# Editing a nanobody against a bacterial antitoxin protein

Our target was a bacterial antitoxin Xre/MbcA/ParS-like toxin-binding domain-containing protein.

Target sequence: MINNAISDSLINNFLGLFTDTGEVKIEETRNFLSLSKVELASAFGLSQDQIREERMAAKTKERFAELATALEYVAETFDGDKTKTSFWLNTPNPNFGGATPKSLIIKGRYQKLLKFILAAKQGY

Starting nanobody, numbered sequentially along the chain: QVQLQESGGGLVQAGGSLRLSCAASGSTLSDSAMGWYRQAPGKEREFVATISNPDSTNYADSVKGRFTISRDNAKNTVYLQMNSLKPEDTAVYYCAVGDLSGSSPLGLTVYWGQGTQVTVSS

The predicted pose of the binder on its target:
């Protein structure tokens, strides 16, 4: 099993964030989040050159794959509904002190978001 | 129950502008995200723009730089200023509000307006 932080190795790919071979699609992930390249790079502490898919380090690809997996899990919770997934990401959430889930990503805190999503899927 | 009323649609020539409005009423809207979606004939409803409190905005790539979403908190009204309109922008535009109601921490309900037609002629 290659999926380390996400125990479910079968990702439904409702948002289309992965290729058929399981590689993360960085541009599709950025577009789904409505982030500029500058915003995405800043969120991960990277330069714009470091987020170009043809030059991206393997560890950086893993970090984006973790983010994309979290987004796909939210979509799965909504039965593949992209609209509900997008709204959830942009809705102020009491579990984050009134911050939006997308704002956590922008501030470089995608791992906090991933932990929340995993816990919520376990019924907590 | 949230109720949404769109206005401002119509017929416009390419390169023109329109301003859509959506007034929201009902319970508990203060922290909800509001947005615009559109649906062209034979296509799926697609995201256009959202605005959340505190005024964070998001846009589809196809409309960035041409459309501006804004909100008047006193009137619970969201606006979509559409400039440099193209025939491909022709669609029914829907106002939407996301509500974090439900038994799950990921629970969400989306309320929709009736839609307003925007037609851009070449």
């Amino acid at each position: 099993m290659i999926n380390n932080a996400i125990s479910d190795s079968l990702i439904n790919n409702f948002l289309g964030l992965f290729t058929d071979t399981g590689e993360v699609k960085i541009e599709e992930t950025r577009n789904f989040l409505s982030l500029s390249k500058v915003e995405l790079a800043s969120a991960f502490g990277l330069s714009q050159d470091q987020i170009r898919e043809e030059r991206m380090a393997a560890k950086t690809k893993e970090r984006f794959a973790e983010l994309a997996t979290a987004l796909e899990y939210v979509a799965e919770t909504f039965d593949g509904d992209k609209t509900k997934t997008s709204f959830w990401l942009n809705t102020p959430n009491p579990n984050f002190g009134g911050a939006t889930p997308k704002s956590l990503i922008i501030k470089g805190r995608y791992q906090k978001l991933l932990k929340f999503i995993l816990a919520a899927k376990q019924g907590y | 129950q949230v109720q949404l009323q769109e206005s401002g649609g119509g017929l416009v020539q390419a390169g023109g502008s329109l301003r859509l409005s959506c007034a929201a009423s009902g319970s508990t809207l203060s922290d909800s995200a509001m947005g615009w979606y559109r649906q062209a004939p034979g296509k799926e409803r697609e995201f256009v723009a959202t605005i959340s409190n505190p005024d964070s905005t998001n846009y589809a790539d196809s409309v960035k730089g041409r459309f501006t979403i804004s909100r008047d908190n006193a009137k619970n009204t969201v606006y979509l200023q559409m400039n440099s309109l193209k025939p491909e922008d022709t669609a029914v535009y829907y106002c939407a509000v996301g509500d974090l109601s439900g038994s799950s921490p990921l629970g969400l309900t989306v309320y929709w307006g009736q839609g307003t037609q925007v037609t851009v002629s070449s």

None of these binders was made or tested, so every structure and outcome here is a prediction.

## Trial 1: L100I+L106G

We began in the binder's CDR3 with L100I+L106G. L100 lay against the target's T91 and N93, and L106 against its T77, W88 and A120.

It seemed from the prediction that this variant bound far less strongly than its parent, the starting design. No reliable complex emerged. Glycine removed a whole hydrophobic side chain and may have loosened the loop, although the two edits were not separated.

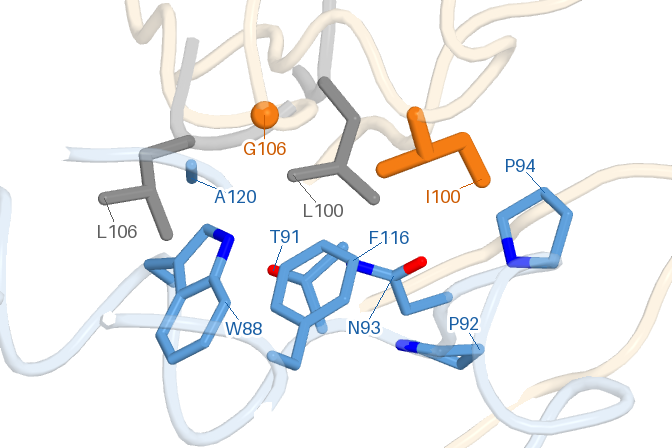
L100I+L106G, with old side chains gray, new ones orange and target residues, including W88, T91 and A120, blue. Dashes in these pictures mark polar contacts in a single prediction; the text goes by what most predictions agree on, which may be fewer bonds.

## Trial 2: G98A+L108P

G98A+L108P also fell in CDR3. G98 only grazed target F87 and T91, while L108 nestled among F78, K84, F87 and W88.

Versus the parent, the pair was predicted to bind far worse, and the binder could not be placed with confidence. Proline plausibly constrained the backbone and covered that aromatic patch poorly, but the alanine may have contributed too.

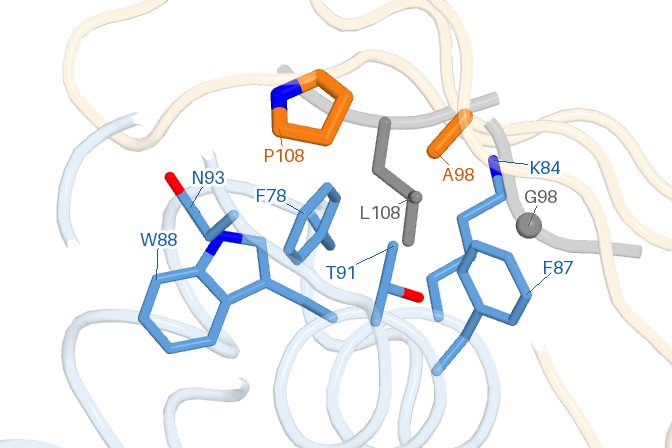
G98A+L108P near target F78, K84, F87 and W88.

## Trial 3: G35A+L100I

Next came G35A+L100I. G35, in CDR1, just brushed target F87, and L100 rested on target T91 and N93.

Honestly, the modelled mutant looked like a wash, so the parent stayed. A35 now leaned on F87, I100 traded N93 for P94, and the binder's Y37 gained a hydrogen bond to target S86. Since L100I was tolerated here, L106G became the likelier culprit in trial 1.

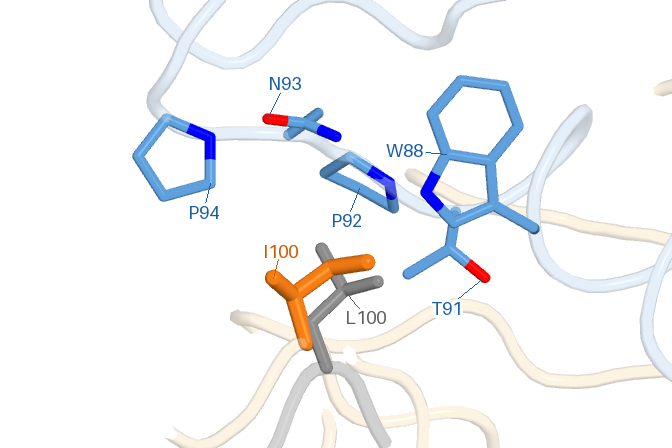
L100I beside target T91, N93 and P94.

## Trial 4: S52L+S56Q

S52L+S56Q took us to CDR2. S52 touched P92 in a target loop, and S56 had no lasting contact.

For the binder in complex with the target, this was computed to enhance affinity, and it became the parent. L52 spanned target P92 and P94, while Q56 also reached P92. Elsewhere, the binder's Y37 gained packing and hydrogen bonds with target S86, though its A33 lost its packing on target T91 and its N58 let go of target K102. Proline rings offer nonpolar surface, which the longer side chains probably covered better, but neither edit could be credited alone.

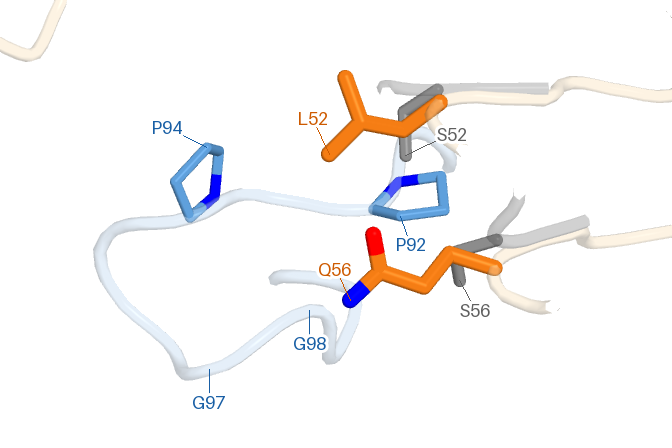
S52L+S56Q near target P92 and P94, with the old binder laid onto the new pose.

## Trial 5: A33K+N58G

Then came A33K+N58G. In CDR1, A33 skimmed target F87 and T91. In CDR2, N58 hydrogen-bonded to the backbone of target N90 and touched T100.

This variant seemed, as modelled, to bind much less strongly than the parent. It had no dependable pose. Perhaps lysine put a charge too near the F87 ring, or glycine gave up a useful hydrogen bond.

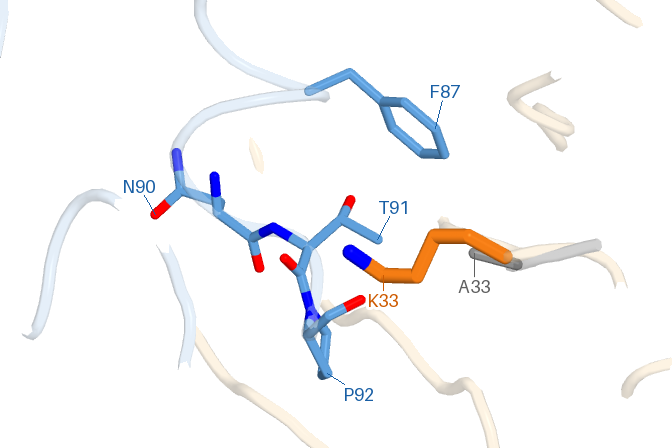
A33K laid onto the parent's pose, near target F87, N90 and T91.

## Trial 6: T50H+Q56Y

T50H+Q56Y changed two CDR2 residues. T50 sat against target F87 and T91 and hydrogen-bonded to the N90 backbone, while Q56 lay on target P92.

Against the parent, predicted binding was far worse. Yet H50 kept those contacts and added a hydrogen bond to T91, and Y56 held P92, reached target G98 and bonded to the G97 backbone. The binder's Y37, however, lost its hold on target S86, so the larger rings may have gained local contacts by disturbing the fit elsewhere.

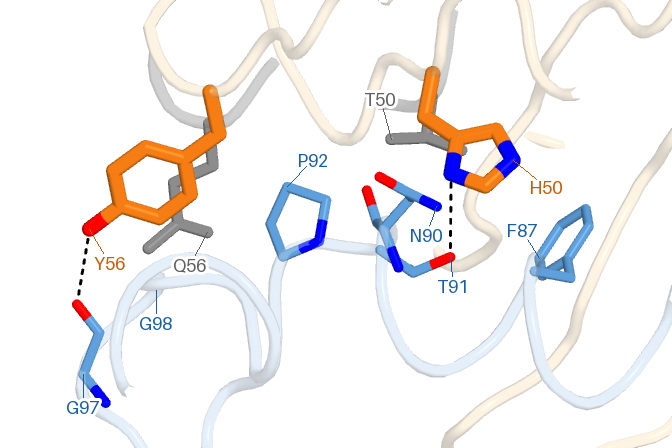
T50H+Q56Y with target F87, N90, T91, P92 and G97.

## Trial 7: T50W+P105F

In T50W+P105F, the same threonine beside target F87, N90 and T91 changed along with a CDR3 proline that met target F116, A120 and Y124.

Frankly, the prediction looked like a large step backward. No convincing complex was found. Tryptophan may have been too bulky for the threonine's space, and losing proline may have altered the shape of CDR3.

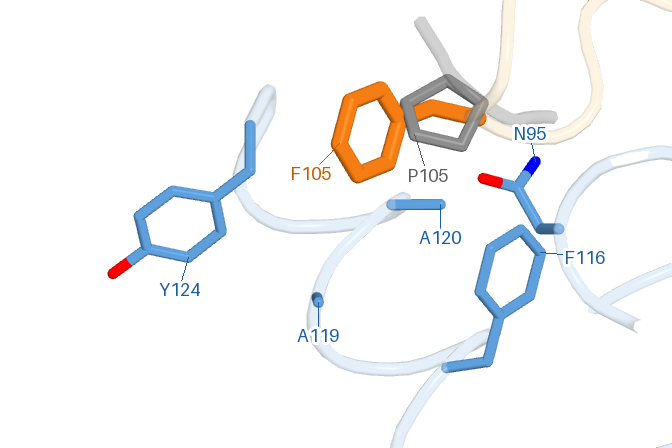
P105F near target F116, A120 and Y124.

## Trial 8: Q56P+G98L

Q56P+G98L involved the binder's Q56, which rested on target P92, and its G98, which scarcely reached target F87.

In the computed complex, this change reduced affinity sharply. P56 still touched P92, and L98 pressed on F87 and T91, but the binder's L108 lost F87. The new leucine may have crowded out an existing contact, although proline could also have strained CDR2.

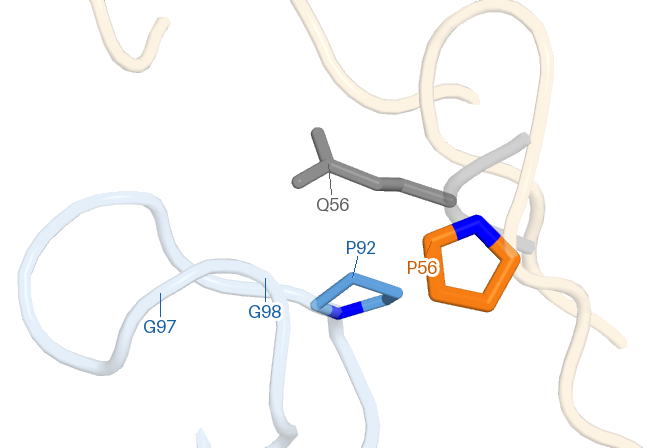
Q56P beside target P92, G97 and G98.

## Trial 9: Q56S+S104W

Q56S+S104W returned the glutamine on target P92 to serine and replaced a CDR3 serine that touched target Y124.

It appeared from the prediction that this variant bound less strongly than the parent. S56 kept P92, while W104 lay on target T77 and A120 instead of Y124. The shorter residue at 56 may have covered less surface, or tryptophan may have intruded where the binder's L106 already sat.

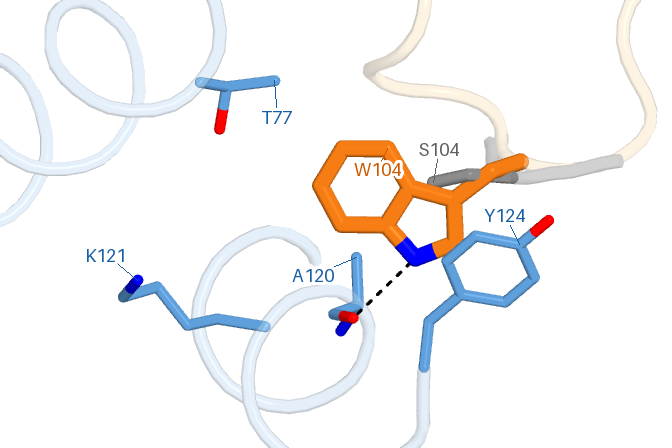
S104W with target T77, A120 and Y124.

## Trial 10: T50K+V110R

T50K+V110R introduced two positive charges. T50 had contacted target F87, N90 and T91, and V110, in CDR3, had leaned on target K84 and F87.

Compared with the parent, the pair was expected to bind far worse, and its placement was uncertain. Long charged side chains probably suited the surroundings of F87 poorly, and K84 may have repelled the arginine.

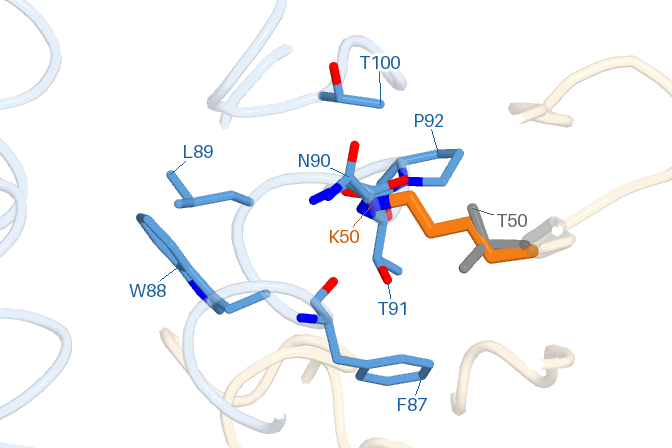
T50K laid onto the parent's pose, near target F87, N90 and T91.

## Trial 11: T50F+L108Y

T50F+L108Y put aromatic rings at two positions facing target F87. T50 also met target N90 and T91, and L108 met target F78 and W88.

Honestly, this mutant looked like a big step backward in predicted binding. It yielded no trustworthy pose. An aromatic patch need not have room for more rings, and phenylalanine could not supply a hydroxyl as threonine had.

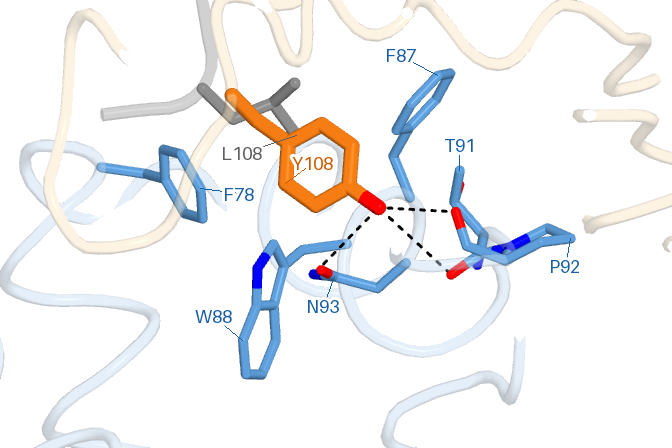
L108Y among target F78, F87 and W88.

## Trial 12: T50A+L108D

T50A+L108D revisited those positions: the threonine by target F87, N90 and T91, and the leucine on target F78, F87 and W88.

For the complex, the change was predicted to reduce affinity greatly, with no clear binding arrangement. Burying aspartate against aromatic rings would probably be costly, and alanine lacked threonine's hydroxyl and some of its bulk. Either could have mattered.

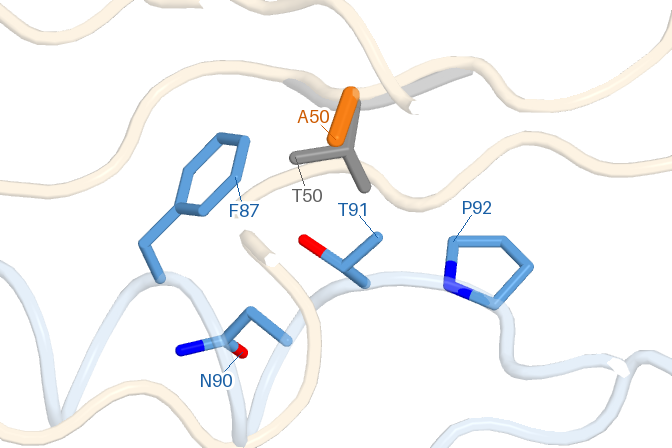
T50A laid onto the parent's pose, beside target F87, N90 and T91.

## Trial 13: G35Y+V110W

G35Y+V110W enlarged the binder's G35, at the edge of target F87, and its V110, which touched target K84 and F87.

This variant seemed to bind far less strongly than the parent in the prediction, and no reliable contacts could be read. Alanine had been tolerated at 35, so two large rings may simply have exceeded the room around F87.

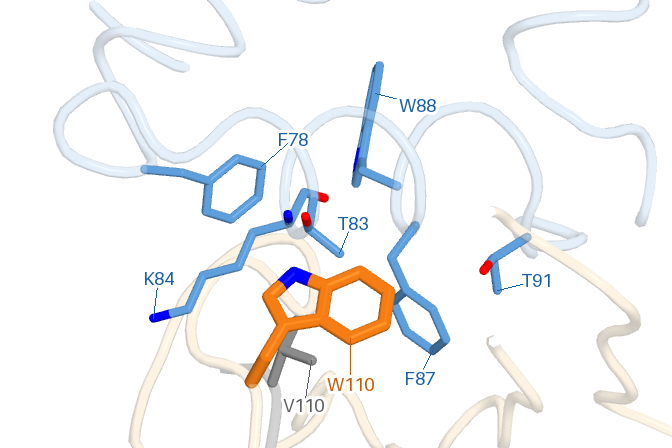
V110W laid onto the parent's pose, near target F78, K84 and F87.

## Trial 14: L52I+V97W

In L52I+V97W, the old leucine bridged target P92 and P94, while the CDR3 valine made only glancing contact with target F87.

Versus the parent, computed binding was much worse. I52 kept P92 but lost P94, and W97 still only grazed F87. Isoleucine's branch near the backbone may have shortened its reach, or tryptophan may have disturbed the nanobody's own packing.

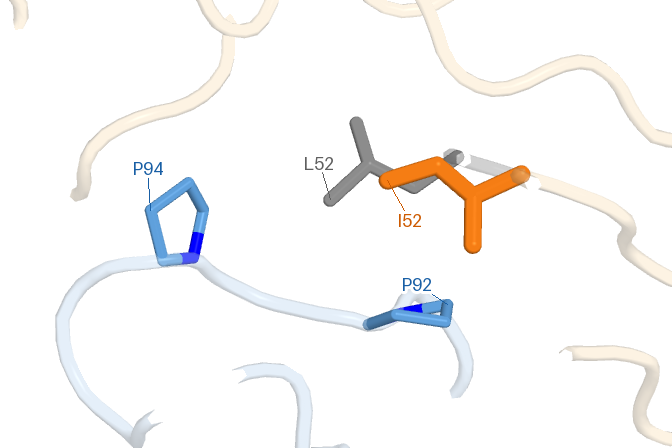
L52I beside target P92 and P94.

## Trial 15: L100F+S104D

L100F+S104D lay wholly in CDR3. In the parent, L100 only brushed target P94, and S104 touched target Y124.

Frankly, the modelled mutant looked like an improvement, and it became the parent. F100 spread across target T91, N93 and P94, while D104 had no persistent partner. A flat ring covering that loop was the likelier explanation, though the edits were not tried singly.

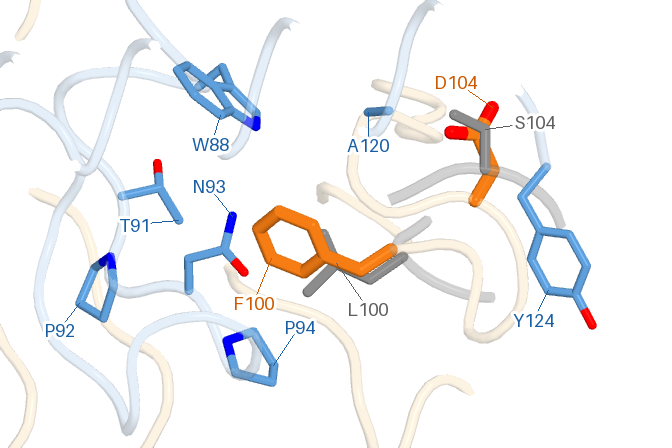
L100F+S104D with target T91, N93, P94 and Y124.

## Trial 16: D104S+L108M

D104S+L108M restored serine where the aspartate had no stable contact and replaced the leucine on target F78, F87 and W88.

In complex with the target, this variant was predicted to enhance affinity, and it was carried forward. S104 also lacked a stable contact, and M108 kept F87 and W88 but lost F78. The binder's P105 gained target T77, its P105 and L106 left target A120, and its F100 left target T91. Flexible methionine may have fitted the rings more comfortably, but the contacts did not explain the gain.

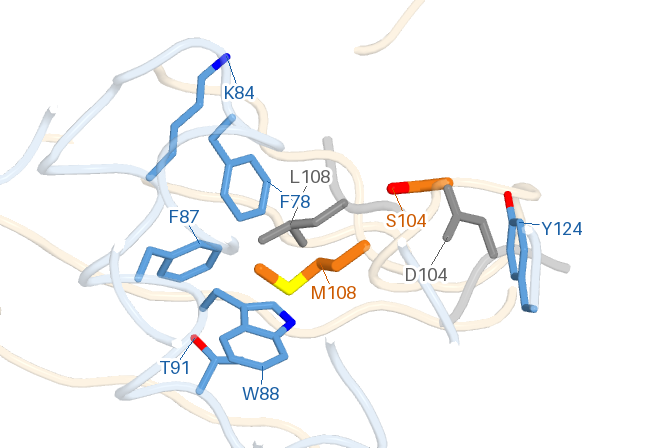
D104S+L108M with target F78, F87, W88 and Y124.

## What the predictions favored

The best design carried S52L+S56Q+L100F+L108M and was predicted to bind far better than the start, with a confidently modelled interface.

Final sequence: QVQLQESGGGLVQAGGSLRLSCAASGSTLSDSAMGWYRQAPGKEREFVATILNPDQTNYADSVKGRFTISRDNAKNTVYLQMNSLKPEDTAVYYCAVGDFSGSSPLGMTVYWGQGTQVTVSS

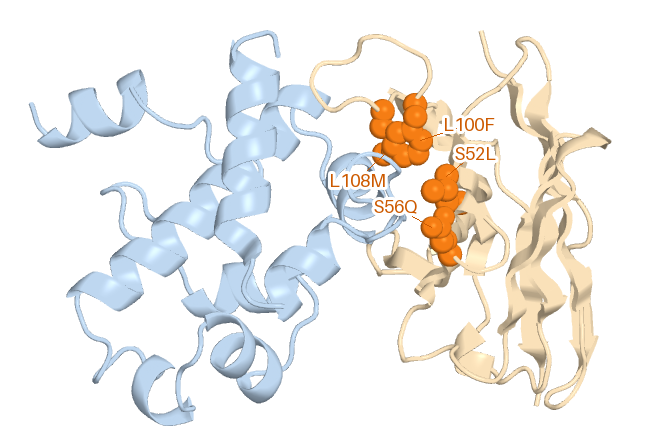
The whole final complex, with the target pale blue, the binder pale orange and side chains that differ from the start as orange spheres.

So what did this target want? On its helical face, around F78, F87 and W88, the predictions favored medium-sized hydrophobic side chains: the binder's L106, M108 and V110. Framework residues supported them, with Y37 bonding to target S86 and W112 resting on target T83 and K84.

Along the target's loop from P92 to P94, they favored broader coverage by the binder's L52, Q56 and F100. Between the two patches, they favored keeping the compact, polar T50 and N58, both hydrogen-bonded to the backbone of target N90.

Because edits came in pairs, the warnings were less certain for any one residue. Still, the predictions argued against replacing the binder's T50, stripping L106 to glycine, putting proline at 108, or adding charge or much bulk around target F87.